# A nanobody against a winged helix-turn-helix domain

The starting design was a nanobody set against a winged helix-turn-helix domain-containing protein from Nonomuraea ferruginea. All structures and binding outcomes here were computed; none was measured.

Target sequence: MIDYSSGVPVYRQVAAAIRDDITAGRYRPGAWLPSESQLSQMYEVGRDTVREALAHLRAEGRITTVRKRGSMVATEPTREPHHVPGGARVITRMPTPDERRDPAFRS

Starting nanobody: DVQLQESGGGSVQAGGSLTLSCTASGLTSNNYITGWYRQAPGKERELIATIIWDGYTYYKDSVQGRFIITRDNTGDNTKSTVTLQMNRLKPEDTAVYYCNTMDLEYGENTWGQGTRVTVSS

Numbering is sequential along each chain, with no antibody scheme applied. The binder's CDR2 loop covered target Asp21, Arg26, Arg28 and Met42. CDR3 lay along the target loop bearing Trp32 and Pro34, CDR1 also met Pro34, and the framework reached target Gln41, Met42 and Glu44. This design was the first incumbent, the best so far, on which mutations were made and judged.

## CDR3 at target Tyr27 and Trp32

The first design changed binder Trp53 to Gln, Tyr58 to Asn and Leu104 to Tyr. Trp53 had lain against target Arg28 and hydrogen-bonded to the Arg26 backbone, while Tyr58 had hydrogen-bonded to target Asp21. Leu104 had rested on target Tyr27 and shared a backbone hydrogen bond with Trp32. On this prediction, the mutations would make binding far weaker. No reliable placement emerged, so the loss could not be traced to any one of them.

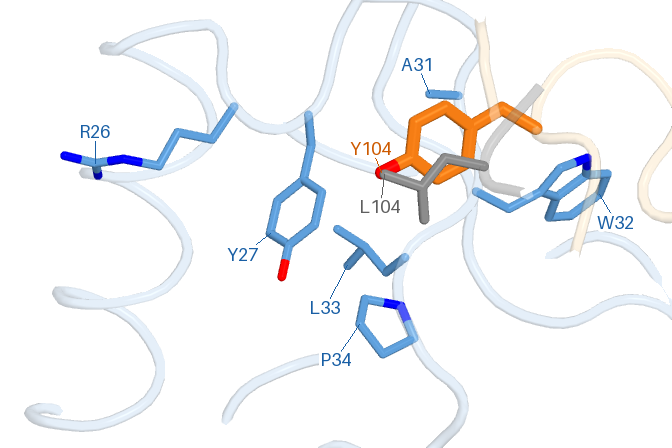
Leu104 to Tyr, with the old side chain in gray, the new one in orange, and target residues including Tyr27, Trp32 and Pro34 in blue. Throughout, dashed lines are the polar contacts of just the one model drawn; the discussion ignores those that don't recur across predictions.

Next came binder Leu104 to Phe, at the contact with target Tyr27, and Glu105 to Leu, where the glutamate had only grazed target Trp32. Once these were introduced, the predicted interaction weakened greatly. The complex was too uncertain to show new contacts. A rigid ring may have fitted poorly where leucine sat, though the lost charge could also have mattered.

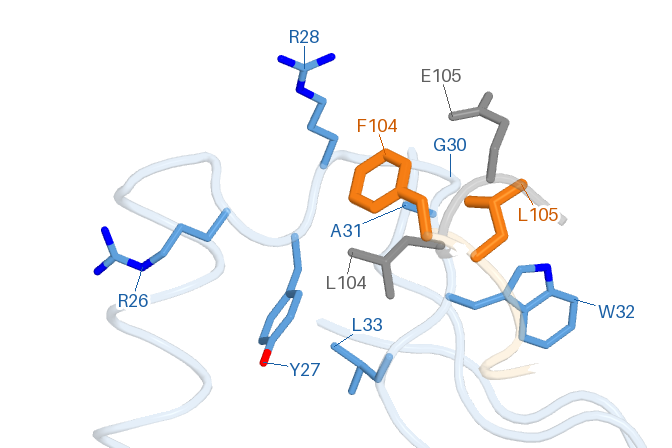
Leu104 to Phe and Glu105 to Leu, laid onto the earlier pose near target Tyr27, Ala31 and Trp32.

Binder Leu104 to Met, again beside target Tyr27, was paired with Gly107 to Val, at a faint contact with target Trp32. Tried together, they sent modelled binding down sharply, and no dependable pose remained. Methionine lacks leucine's branched shape and valine restricts the backbone more than glycine does, so either might have unsettled CDR3.

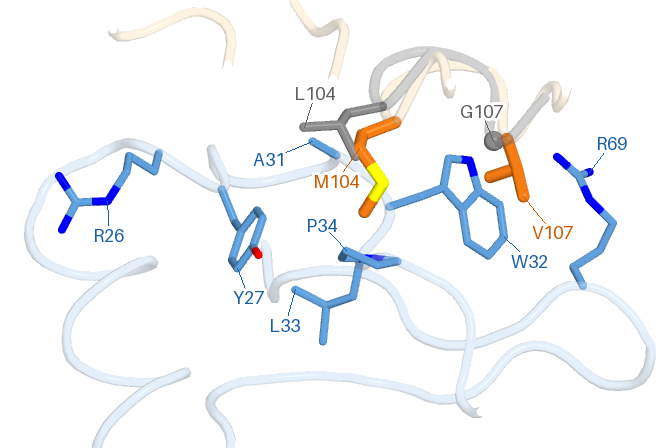
Leu104 to Met and Gly107 to Val, overlaid on the earlier pose with target Tyr27, Trp32 and Arg69.

Another design combined binder Tyr58 to Ile, Leu104 to Phe and Gly107 to Phe. The old residues had met target Asp21, Tyr27 and, marginally, Trp32, respectively. By this prediction, the combination would make binding much weaker. Its geometry was unresolved, but isoleucine cannot replace tyrosine's hydrogen bond, and the added rings may have crowded CDR3.

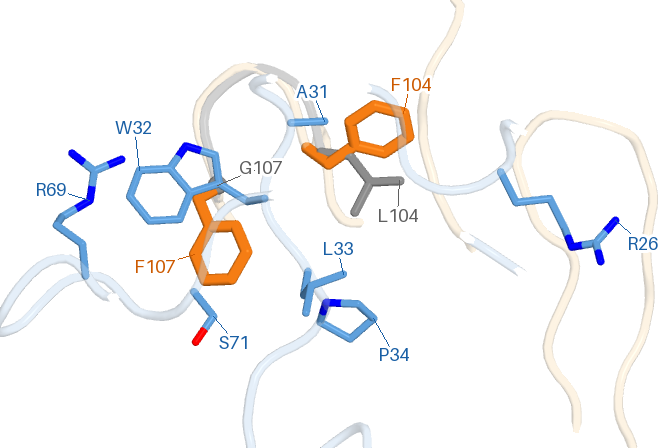
Leu104 to Phe and Gly107 to Phe, laid onto the earlier pose near target Trp32, Pro34 and Arg69.

## Around target Pro34, Met42 and Arg26

Binder Ile33 to Phe and Tyr56 to Phe replaced residues that had leaned on target Pro34 and Arg26, respectively. With both introduced, the predicted interaction persisted about unaltered. Both contacts survived, Phe33 also reached target Met42, and binder Ile52 picked up target Tyr27. The extra contact brought no evident benefit, and the starting design remained the incumbent.

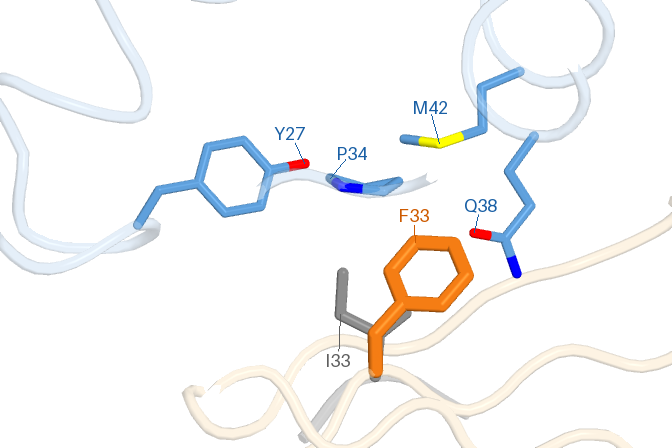
Ile33 to Phe beside target Tyr27, Pro34, Gln38 and Met42.

Binder Ile33 to Val and Thr50 to Ser each removed a methyl group. Ile33 had sat against target Pro34, and Thr50 had just brushed target Met42. When the pair was tried, binding dropped steeply, per the model. The binder could not be placed with confidence; perhaps the smaller side chains left this nonpolar patch poorly filled.

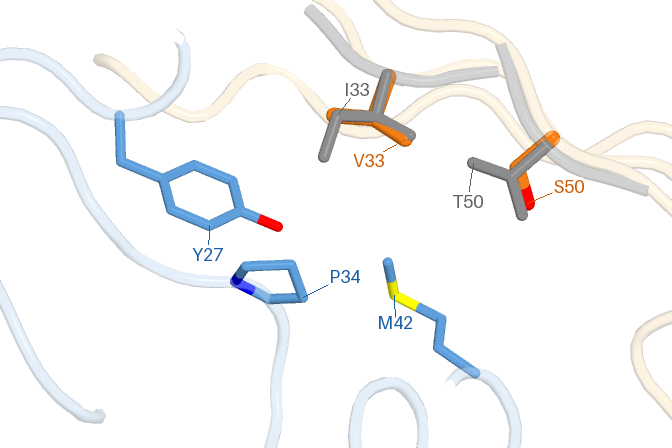
Ile33 to Val and Thr50 to Ser, superimposed on the earlier pose with target Tyr27, Pro34 and Met42.

The following design changed binder Tyr56 to Leu and Tyr58 to Trp. Tyr56 had flanked target Arg26, while Tyr58 had touched target Met42 and bonded to Asp21. On this prediction, the mutations would make binding weaker. Leu56 still met Arg26, and Trp58 lay on Met42 and hydrogen-bonded to its backbone. The bond to Asp21 was gone, a plausible source of the loss.

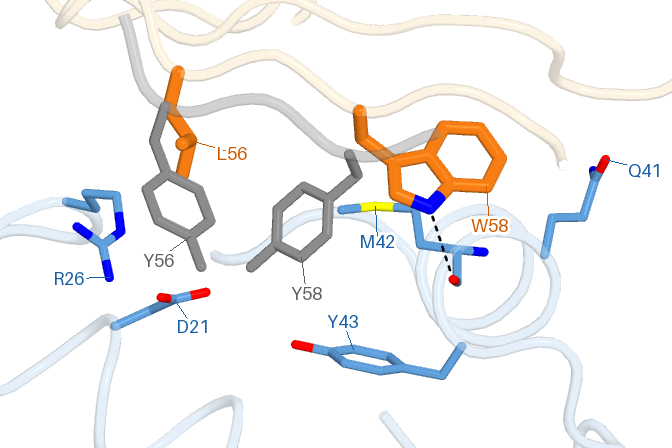
Tyr58 to Trp and Tyr56 to Leu near target Asp21, Arg26 and Met42.

Binder Tyr56 to Asp replaced the ring against target Arg26, and Glu105 to Leu altered the slight contact with target Trp32. Once both were in place, the computed interaction weakened severely, leaving no trustworthy pose. Aspartate can pair with arginine, but position 56 may have needed a larger, less polar surface. Leu105 had appeared in an earlier large loss, however, and was also suspect.

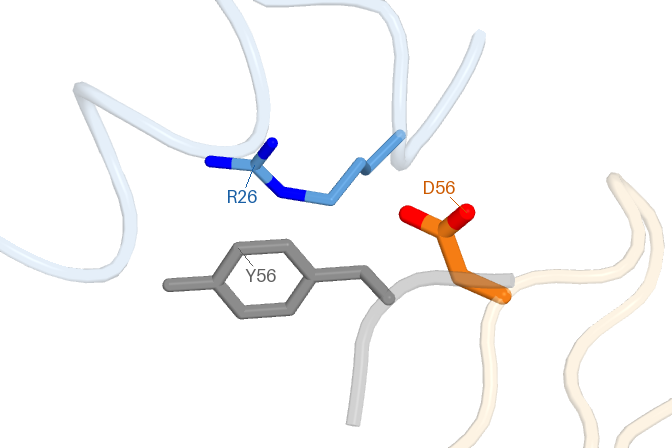
Tyr56 to Asp beside target Arg26.

Binder Tyr56 to Trp and Leu104 to Ile changed the side chains resting on target Arg26 and Tyr27. This pair was tried, and modelled binding fell a long way, with no reliable contacts to inspect. Isoleucine branches closer to the backbone than leucine and may have fitted badly, although the bulky tryptophan could also have been responsible. The incumbent was still the starting design.

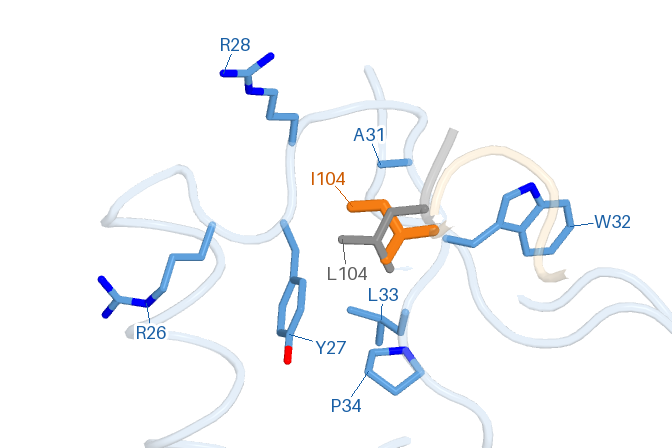
Leu104 to Ile, laid onto the earlier pose with target Tyr27, Trp32 and Pro34.

## The target stretch from Asp21 to Arg28

The next mutations were binder Asn30 to Asp and Tyr58 to Arg. Asn30 had scarcely reached target Arg28, and Tyr58 had engaged target Asp21 and Met42. On this prediction, they would make binding stronger, and the design became the incumbent. Asp30 formed a salt bridge with Arg28, and Arg58 formed one with Asp21. Binder Asn31 also settled against Arg28, while binder Ile33 left target Pro34. Complementary charges probably explained the gain, though neither mutation was tested alone.

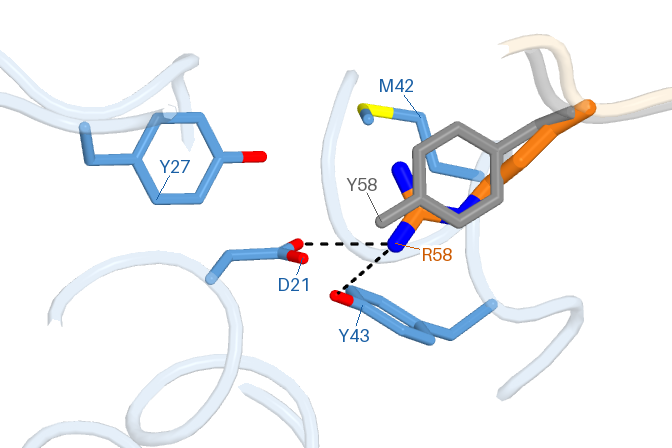
Tyr58 to Arg among target Asp21, Tyr27, Met42 and Tyr43.

On that background came binder Ile52 to Leu and Leu104 to Phe. Ile52 had touched target Arg26; Leu104 had lain against target Tyr27 and Pro34, its backbone bonded to Trp32. Once these were introduced, the predicted interaction became far weaker, and neither was kept. Both new residues retained the same partners, so the contacts did not explain the result.

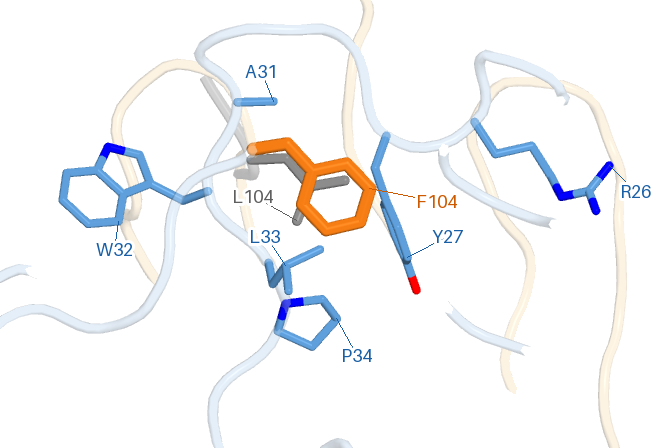
Leu104 to Phe near target Tyr27, Trp32 and Pro34.

Binder Ile52 to Phe was then combined with Met102 to Asn and Glu105 to Asp. Ile52 had met target Arg26, Met102 had rested on target Pro34 and Gln38, and Glu105 had skimmed target Trp32. Tried as a set, they raised modelled binding, and all three entered the incumbent. Phe52 spanned target Arg26, Tyr27 and Met42, Asn102 hydrogen-bonded to Gln38, and Asp105 stayed peripheral. The broader ring contact and the new polar bond may both have helped.

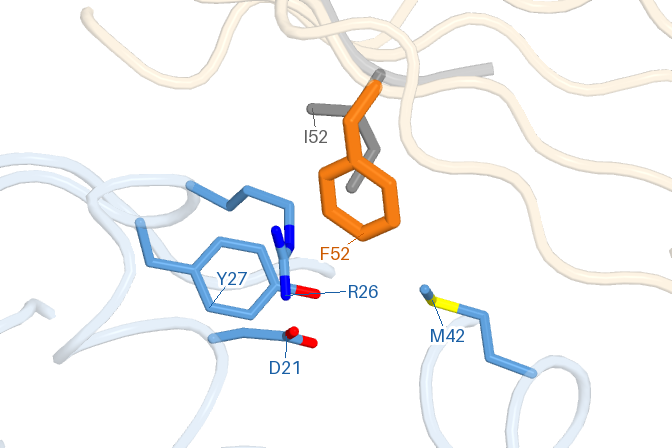
Ile52 to Phe with target Asp21, Arg26, Tyr27 and Met42.

## CDR1 at target Arg28, and the CDR3 flank

Binder Asn31 to Gln lengthened a side chain lying on target Arg28, and Asn102 to Ser shortened one hydrogen-bonded to target Gln38. By this prediction, the changes would weaken binding, so the incumbent stood. Gln31 kept its contact and added a hydrogen bond to the Arg28 backbone, while Ser102 still bonded to Gln38. Nothing in these contacts accounted for the decline.

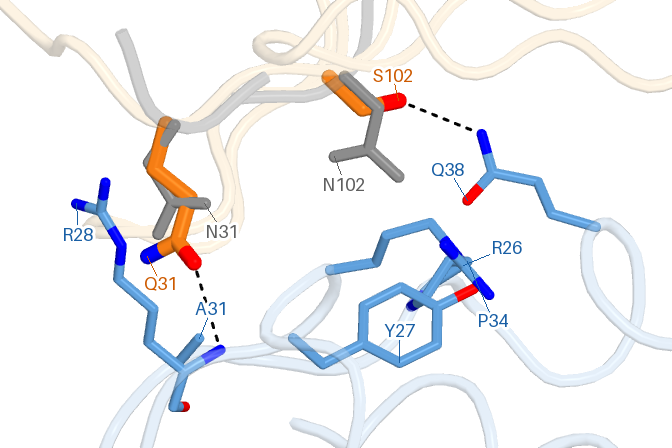
Asn31 to Gln and Asn102 to Ser near target Arg28, Pro34 and Gln38.

Binder Asn31 to Gly removed the side chain against target Arg28, and Asp105 to Ser removed a charge at the fringe of target Ala31 and Trp32. With these introduced, the computed interaction stayed much the same, and the incumbent was retained. Gly31 and Ser105 only grazed Arg28 and Trp32, respectively, and binder Asn100 gained a hydrogen bond to target Gln38. Either the old side chains contributed little or that bond offset their loss.

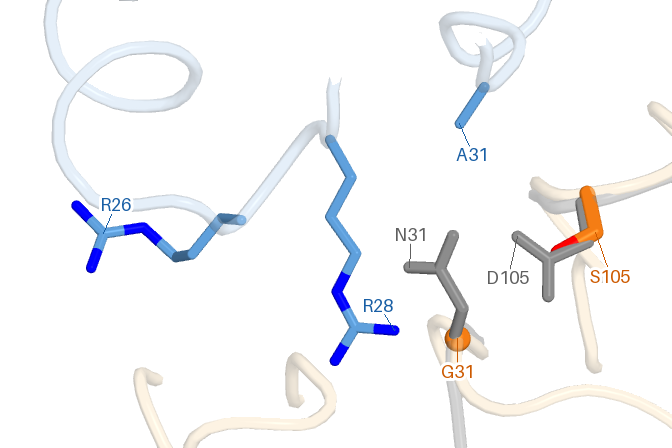
Asn31 to Gly and Asp105 to Ser with target Arg26, Arg28 and Ala31.

## CDR2 around target Arg26

Binder Trp53 to His and Tyr56 to Ile replaced rings that lay against target Arg28 and Arg26, respectively. When they were tried, binding rose, per the model, and both were carried forward. His53 hydrogen-bonded to the backbone of target Gly25, and Ile56 kept the Arg26 contact. The smaller residues may have suited this loop better, even though binder Arg58 lost contact with target Tyr43 and came near the like charge of Arg26.

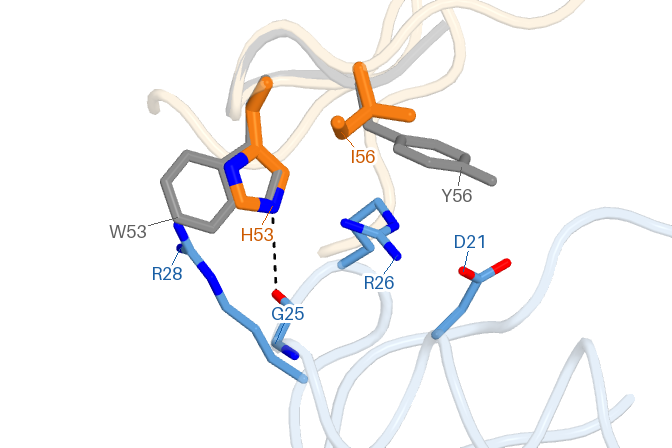
Trp53 to His and Tyr56 to Ile beside target Gly25, Arg26 and Arg28.

A further design changed binder Asp30 to Trp, Phe52 to Arg and Ile56 to Tyr. Asp30 had held the salt bridge to target Arg28, Phe52 had covered target Arg26, Tyr27 and Met42, and Ile56 had adjoined Arg26. On this prediction, the mutations would make binding far weaker, and they were dropped. No credible pose was obtained. Losing the bridge and placing a positive charge beside Arg26 were both plausible causes.

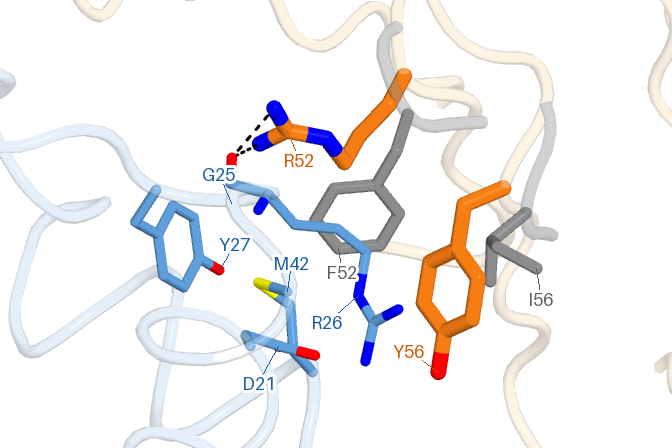
Phe52 to Arg and Ile56 to Tyr near target Arg26, Tyr27 and Met42.

Binder Arg58 to Lys came with Gly107 to Glu. Arg58 had paired with target Asp21 while close to Arg26, and Gly107 had hardly met target Trp32. Once both were introduced, the predicted interaction persisted essentially unaltered, and the incumbent stayed. Lys58 kept the salt bridge without the close approach to Arg26, and Glu107 lay against Trp32. Binder Phe52 lost target Met42, which may have cancelled any benefit.

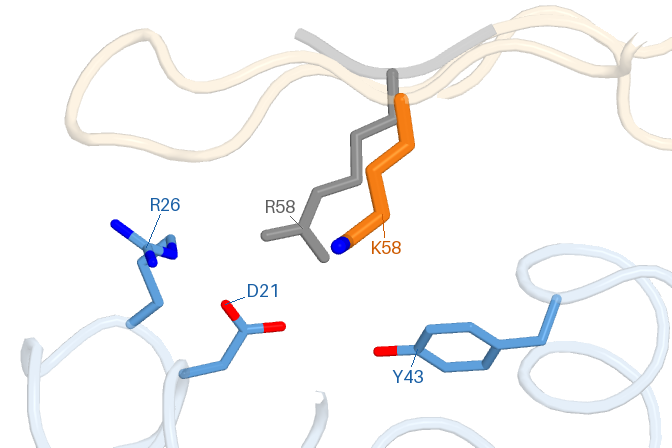
Arg58 to Lys with target Asp21, Arg26 and Tyr43.

## The whole interface

The best design carried Asn30 to Asp, Ile52 to Phe, Trp53 to His, Tyr56 to Ile, Tyr58 to Arg, Met102 to Asn and Glu105 to Asp. It was predicted to bind far better than the start, with a confidently modelled interface.

Final nanobody: DVQLQESGGGSVQAGGSLTLSCTASGLTSDNYITGWYRQAPGKERELIATIFHDGITRYKDSVQGRFIITRDNTGDNTKSTVTLQMNRLKPEDTAVYYCNTNDLDYGENTWGQGTRVTVSS

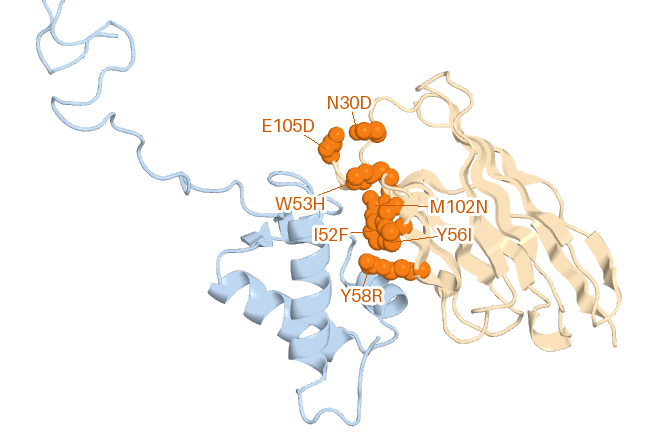
The final complex, with the target in pale blue, the binder in pale orange and the side chains that differ from the start as orange spheres.

The predictions favored a binder that answered the target's charges, with aspartate at binder position 30 for target Arg28, and arginine or lysine at 58 for target Asp21. Around target Arg26, they favored nonpolar contact from binder Phe52 and Ile56. Binder His53 and Asn102 supplied hydrogen bonds to the target's Gly25 backbone and Gln38. These preferences were inferred from mutations made in groups. Binder Asp54, Lys60, Leu47 and Asn109 also engaged target Arg26, Glu44, Gln41 and Gln38, respectively, but were never varied.

The predictions also favored keeping binder Leu104 against target Tyr27 and Trp32. Every design with Tyr, Phe, Met or Ile there fared far worse, although each carried other mutations. With the same caveat, they argued against shrinking binder positions 33 and 50 together, placing arginine at 52, aspartate at 56 or leucine at 105, and leaving target Asp21 without a polar partner at binder position 58.